Biochemist: How does a nanobody grip a surface where aromatic and aliphatic side chains lie among charged ones? That is the problem at this site on an alpha-glucosidase C-terminal domain-containing protein from Jeotgalibaca porci.

The target sequence is: NVEKEIADGKIFPYYQKLIQLRKEMPLISDGSYKGILLDDKEVYAYVREKDGQRLLVLNHFYGTDYTLTLPEEYVDEAAEVVIGNYETACLQKEMTLRPYETVAFLLK

The starting nanobody is: QVQLQESGGGLVQPGGSLRLSCAASGSISSIEMVGWYRQPPGKQREWVATIALPGKTFYADSVKGRFAISRDNAKNTVYLQMNDLKPEDTAVYYCNAEEDFGGSWGQGTQVTVSS

Predicted structure:
């Protein structure tokens, strides 16, 4: 639970979850890369695409809630969360990312 | 799989500068994020700075304006330029790629800031 770990002064081990995802999805290692939200100062986001599958990854680097607007082409409220350091997440036009939130969505 | 090796640490006086290097065993040009972390004596490891594609940078508040992270793809190396060093910057410094397998940490490089 990210909120509990922040309160305990610990950094989340989200990197181990990415290792498991990478083993299961060549899309992360072999897919094309496109950065999005390039001017954003708090978030690093990108899309990987291979064989018609698209993975959207969002990384928030700071400790307050942060609201952003997704480019319309990546809005997909039916997208599946394939990794995330919070229990739930939804990919919508106006997104609020929680402190240090990292999440990857498989787009439809 | 890319392996990362830290170097460049040392003993420096308050107000001094050091440049740390994170040398990769292979190409880093397609690696989404490379970060620097540090572990002060007796404390938990903490995030310092990250460089992401195509050159985006993020810094912990404690180092903003004093540290600069950069990437040299031709040398497969990420650097951390540390200026205006303070005793609280004393730590073992580590670099790590966010998508790197194993989740393993290297030996790190010791930075000691003392008069």
């Amino acid at each position: 639970n990210v909120e509990k770990e922040i309160a305990d002064g610990k950094i989340f081990p989200y990197y181990q979850k990415l290792i498991q995802l990478r083993k299961e999805m060549p899309l992360i290692s072999d897919g094309s890369y496109k950065g999005i939200l390039l001017d954003d100062k708090e978030v690093y986001a990108y899309v990987r695409e291979k064989d018609g599958q698209r993975l959207l990854v969002l990384n928030h680097f700071y400790g307050t809630d942060y609201t952003l607007t997704l480019p319309e082409e990546y809005v997909d409220e039916a997208a599946e969360v394939v990794i995330g350091n919070y229990e739930t997440a939804c990919l919508q036009k106006e997104m609020t990312l929680r402190p240090y939130e990292t999440v990857a969505f498989l787009l439809k | 799989q890319v392996q990362l090796q830290e170097s460049g640490g040392g003993l420096v006086q308050p107000g001094g500068s050091l440049r740390l290097s994170c040398a990769a065993s292979g190409s880093i040009s397609s690696i989404e994020m490379v970060g620097w972390y540090r572990q002060p004596p007796g404390k938990q490891r903490e995030w310092v700075a990250t460089i992401a594609l195509p050159g985006k940078t993020f810094y912990a508040d404690s180092v903003k304006g004093r540290f600069a992270i950069s990437r040299d793809n031709a040398k497969n190396t990420v650097y951390l330029q540390m200026n205006d060093l303070k005793p609280e910057d004393t730590a073992v410094y580590y670099c790590n790629a966010e998508e790197d397998f194993g989740g393993s940490w290297g030996q790190g490089t010791q930075v000691t800031v003392s008069s």

Structural biologist: Every verdict on binding comes from a computed assessment of the interface, and the structures are likewise predicted, not measured. Numbering runs sequentially along each chain, without an antibody scheme.

Biochemist: In CDR3, D100 only grazes target I19. Does binding survive D100->G intact?

Structural biologist: Yes, and it is predicted to improve, making this the current lead. The binder shifts, G100 forms a backbone hydrogen bond to target R22, and binder F101 reaches target I28, V57 and A104. Glycine's flexibility may let the loop settle there.

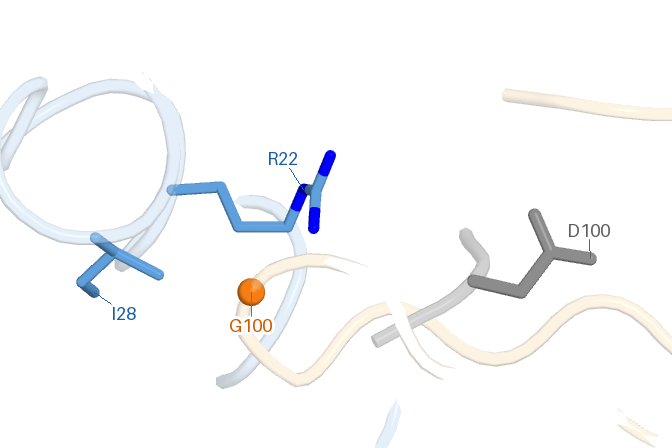
D100->G near target R22 and I28, with the old binder laid onto the new pose, the old side chain gray, the new orange and target residues blue. Dashes in these pictures mark polar contacts in a single prediction; some don't hold up in repeat predictions, and the text doesn't count them.

Biochemist: L53 in CDR2 rests against target Y33 and Y44. Is L53->E an upgrade over the current lead?

Structural biologist: No, a large predicted downgrade. Glutamate meets both tyrosines, but binder G100 loses its bond to target R22. A charge is probably costly against these rings.

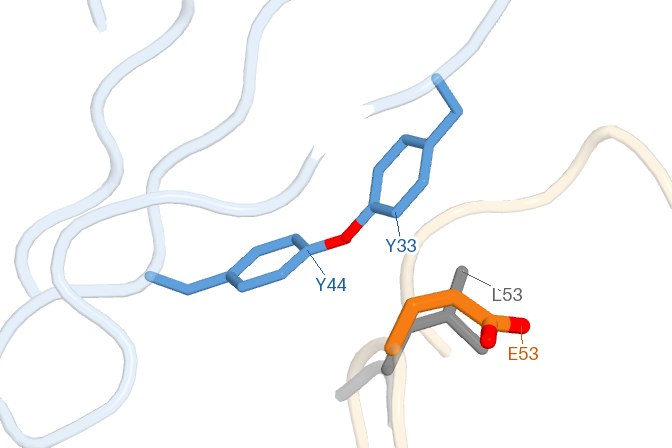
L53->E with target Y33 and Y44.

Biochemist: A52 in CDR2 touches target Y44. Would switching to the A52->T design improve our hit?

Structural biologist: No, it is a predicted setback. T52 keeps that contact and binder P54 joins it, but binder E32 loses its packing there, and the bond from G100 to target R22 goes. The added bulk may nudge its neighbours.

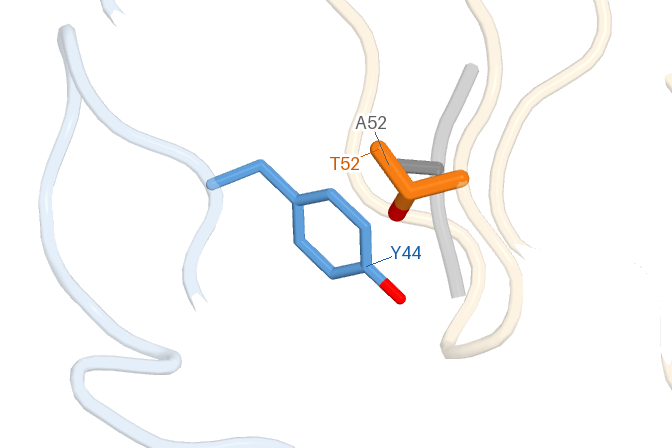
A52->T with target Y44.

Biochemist: T50 in CDR2 lies against target F61. True or false: with T50->D, the nanobody no longer binds as well as the current lead.

Structural biologist: True, predicted binding is far weaker. D50 still touches target F61 and forms a salt bridge with target K10, but binder M33 leaves target Y44 and N59. The charge pairing apparently cannot repay the lost packing.

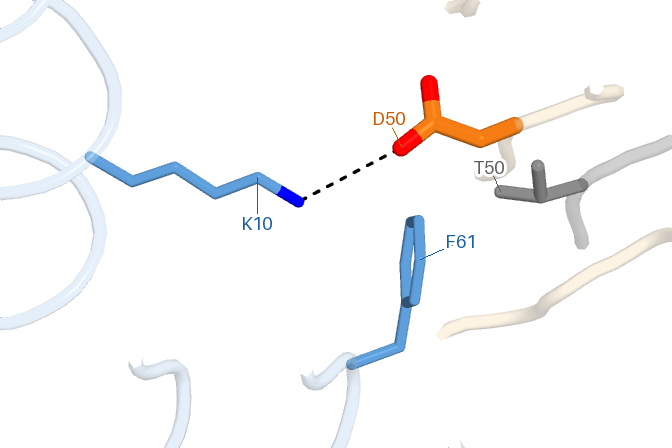
T50->D with target K10 and F61.

Biochemist: F58 in CDR2 nestles among target K41, E42, V43, Y44 and F61. Any binding penalty from F58->I?

Structural biologist: Yes, a heavy predicted penalty. No reliable pose emerges, so contacts cannot explain it.

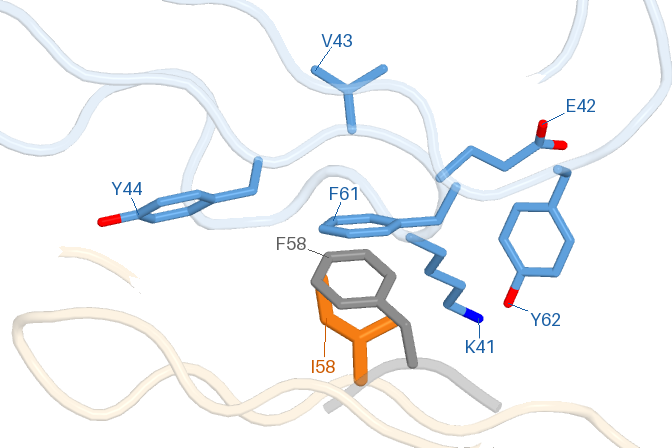
F58->I with target K41 through Y44, F61 and Y62.

Biochemist: In that same niche, is F58->Y an upgrade or a downgrade?

Structural biologist: A large predicted downgrade. Tyrosine keeps target Y44 and F61 but loses K41, E42 and V43, suggesting that the added hydroxyl fits poorly.

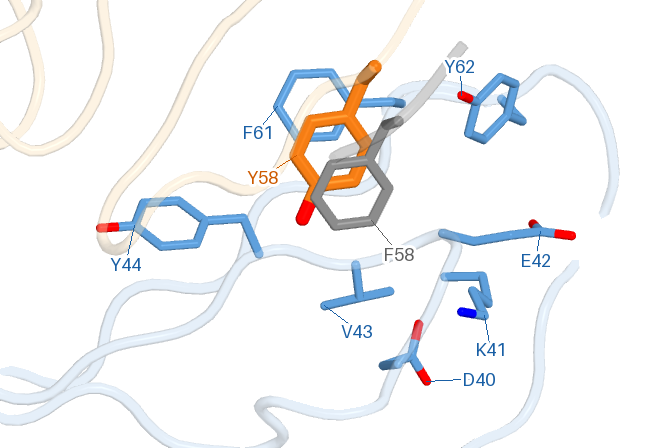
F58->Y with target D40 through Y44, F61 and Y62.

Biochemist: And does binding survive F58->W intact?

Structural biologist: No, it is predicted to weaken sharply. The larger ring may not fit, though the pose is too uncertain to tell.

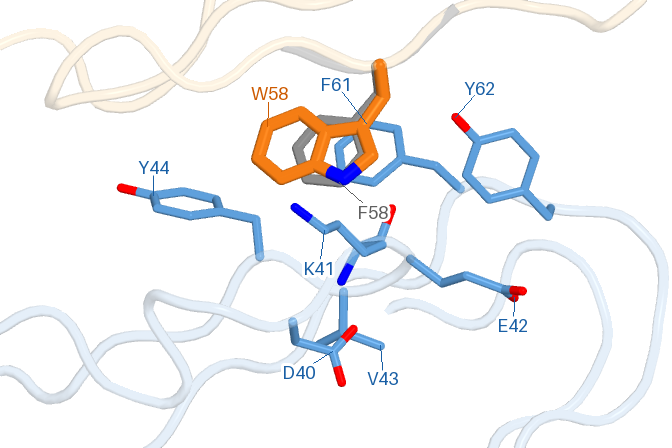
F58->W laid onto the earlier pose, with target D40 through Y44, F61 and Y62.

Biochemist: Binder M33, in CDR1, contacts target Y44, N59 and F61. Is M33->L an upgrade?

Structural biologist: No, a computed downgrade. Leucine retains both aromatic partners but misses target N59, perhaps lacking methionine's flexible reach.

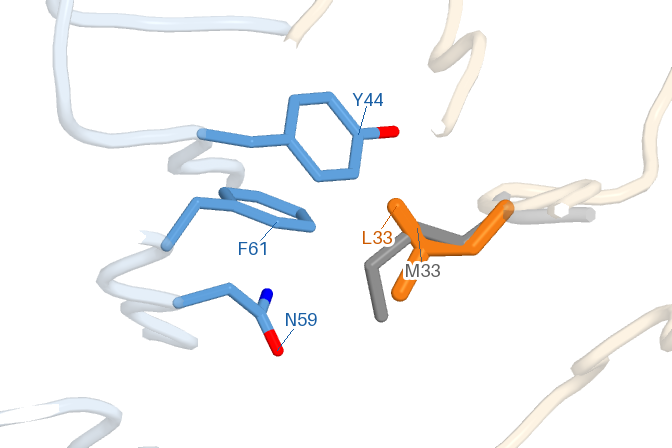
M33->L with target Y44, N59 and F61.

Biochemist: In CDR2, A52 touches target Y44, while P54 hardly reaches target L38. Would adopting A52->T together with P54->D improve our hit?

Structural biologist: Yes, a predicted improvement, and both enter the current lead. T52 stays on target Y44, while D54 lies against target Y33 and L38 and hydrogen-bonds to that Y33. Since A52->T alone fares worse, P54->D appears responsible, possibly through this bond, though it may need threonine beside it.

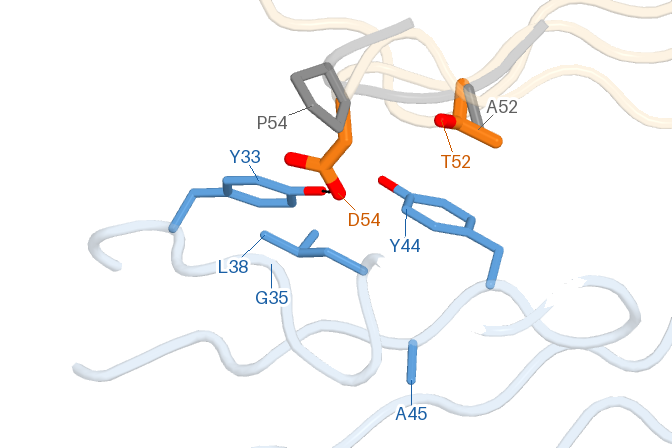
P54->D and A52->T with target Y33, G35, L38, Y44 and A45.

Biochemist: Also in CDR2, T52 now meets target Y44, and Y59 makes a backbone hydrogen bond to target Y62. True or false: T52->M with Y59->L binds less well than the current lead.

Structural biologist: True, far less well in the prediction. L59 preserves the bond and M52 adds target F61, but the binder shifts, and its E32 and M33 lose target Y44. Crowding by methionine is plausible, but neither substitution is isolated.

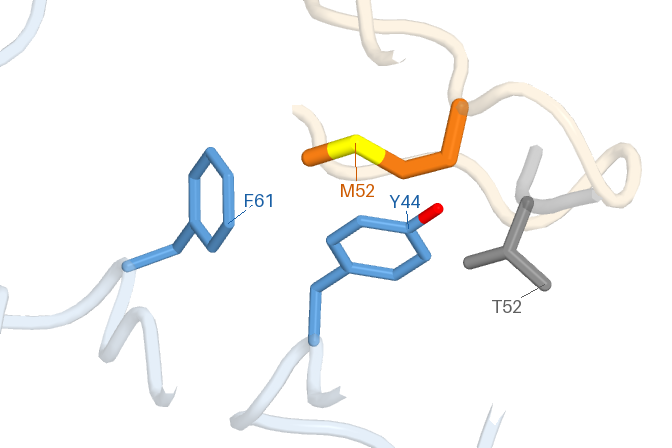
T52->M with target Y44 and F61.

Biochemist: G102 in CDR3 just brushes target R22. Any penalty from G102->L?

Structural biologist: None; it is a predicted bonus and joins the current lead. Leucine lies against the target's helical Y15, L18, I19 and R22, probably burying nonpolar surface that glycine leaves open.

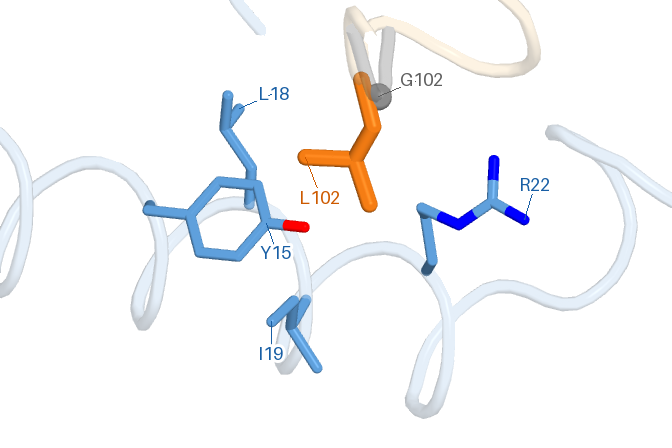
G102->L with target Y15, L18, I19 and R22.

Biochemist: G100 in CDR3 has its backbone bond to target R22. Is G100->R an upgrade or a downgrade?

Structural biologist: Neither; predicted binding is about level, so glycine stays. Arginine contacts target R22, I28 and R48 and hydrogen-bonds to the backbone of target I28 and S29. Repulsion from target R48 may cancel those gains.

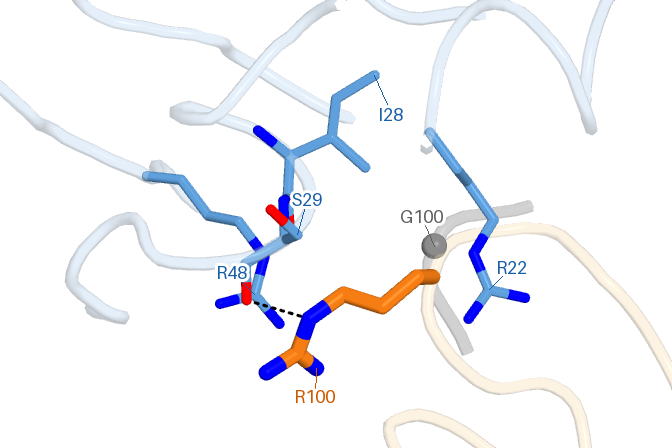
G100->R with target R22, I28, S29 and R48.

Biochemist: F101 in CDR3 sits among target I28, L55, V57, I83 and A104. Does binding survive F101->Y intact?

Structural biologist: No, modelled binding weakens. The pose changes, tyrosine lands on target I11 and Y15, and binder L102 loses target L18 and R22. The hydrophobic pocket probably disfavors a hydroxyl.

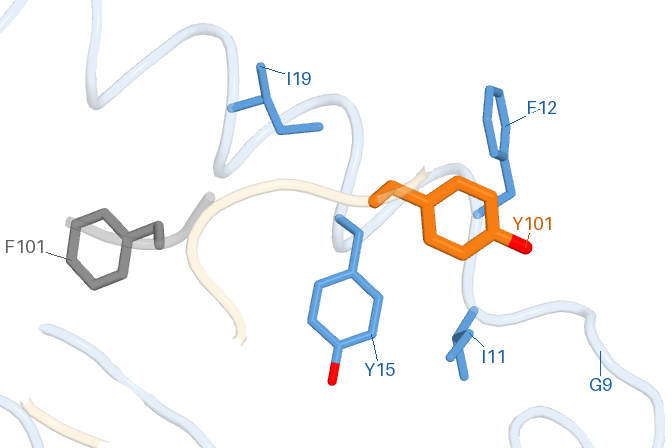
F101->Y near target I11, F12, Y15 and I19, with the old binder laid onto the new pose.

Biochemist: F101 occupies that pocket, and binder M33 spans target Y44, N59 and F61. Is M33->P with F101->L an upgrade?

Structural biologist: No, a steep predicted downgrade. The binder moves, P33 keeps only target Y44, and L101 merely skims target I19. Binder E32 also loses target Y44 and Y46. Both patches seem disrupted, and either substitution could be responsible.

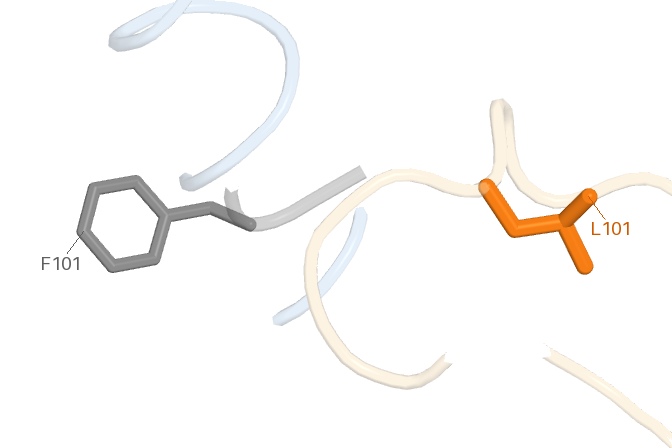
F101->L, with the old binder laid onto the new pose and no target residue close enough to draw.

Biochemist: Back to binder F58, between target K41 through Y44 and F61. Would switching to F58->G improve our hit?

Structural biologist: No, a setback is predicted. Glycine scarcely reaches target F61 and Y62, and binder T52 and K56 replace M33 and W47 against F61. That rearrangement apparently cannot make up for the missing ring.

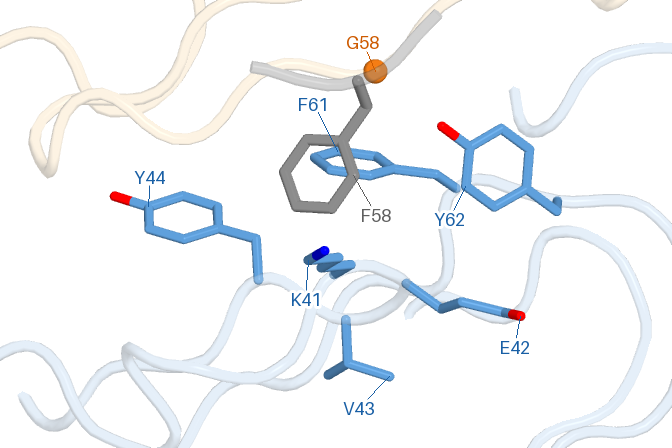
F58->G with target K41 through Y44, F61 and Y62.

Biochemist: L53 in CDR2 now leans on target Y33. True or false: L53->I leaves binding weaker than the current lead's.

Structural biologist: False; it is expected to bind about as well, and leucine stays. Isoleucine keeps the contact, as seems reasonable for a similarly sized hydrophobic group.

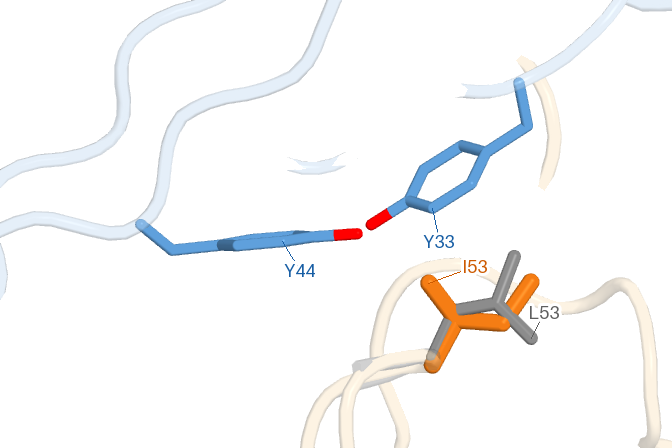
L53->I with target Y33 and Y44.

Biochemist: Binder T50 touches target F61, which also lines the niche for binder F58. Any penalty from T50->Y with F58->V?

Structural biologist: Yes, a large computed penalty. In a shifted pose, Y50 finds no stable partner, V58 touches only target F61 and Y62, and binder W47 loses both. The size changes probably spoil the fit, though their effects cannot be separated.

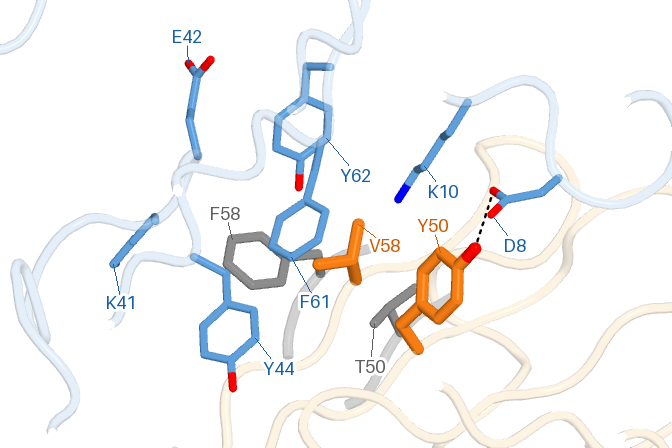
F58->V and T50->Y with target residues including K41, E42, Y44, F61 and Y62.

Biochemist: L102 in CDR3 covers target Y15, L18, I19 and R22. Is L102->P an upgrade or a downgrade?

Structural biologist: A predicted downgrade. The binder repositions, proline meets target F12 instead, and binder E99 and G100 lose their backbone bonds to target R22. Proline's constrained backbone may reshape the loop.

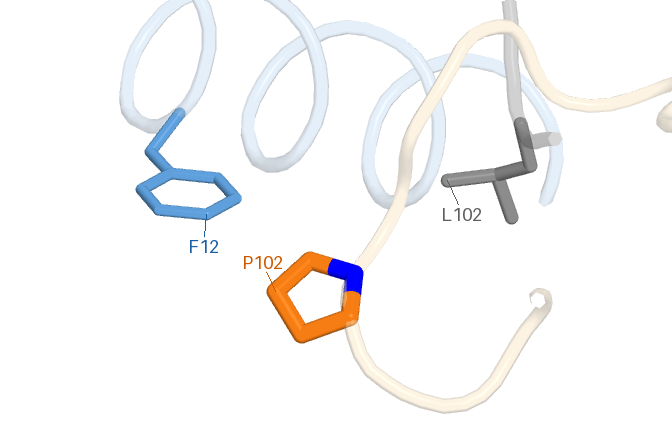
L102->P near target F12, with the old binder laid onto the new pose.

Biochemist: Which design comes out best overall?

Structural biologist: The one carrying D100->G, A52->T, P54->D and G102->L. Its predicted binding is far better than the starting nanobody's, and its interface is modelled with confidence.

Its sequence is: QVQLQESGGGLVQPGGSLRLSCAASGSISSIEMVGWYRQPPGKQREWVATITLDGKTFYADSVKGRFAISRDNAKNTVYLQMNDLKPEDTAVYYCNAEEGFLGSWGQGTQVTVSS

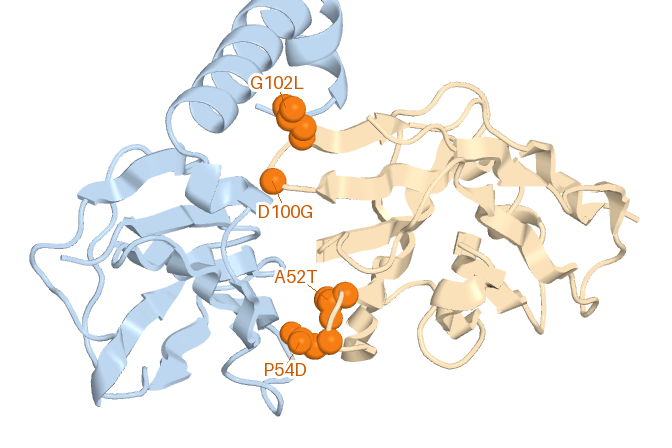
The whole final complex, with the target pale blue, the binder pale orange and side chains that differ from the start as orange spheres.

Biochemist: So what does this target want from a binder?

Structural biologist: The predictions favor phenylalanine at binder position 58, against target Y44 and F61, and at 101, in the aliphatic pocket. They also favor leucine at 102 against the helix and methionine at 33. Position 53 accepts leucine or isoleucine, and 100 accepts glycine or arginine. Aspartate at 54, alongside threonine at 52, adds a hydrogen bond to target Y33. Binder E32 pairs with target R48, and binder K56 bonds to the target backbone, although no substitution tests either.

The predictions disfavor acidic residues at binder positions 50 and 53, tyrosine in place of either phenylalanine, smaller or larger replacements at 58, and proline at 102. Overall, they reward adding contacts from positions that hardly reach the target while preserving the packing already there.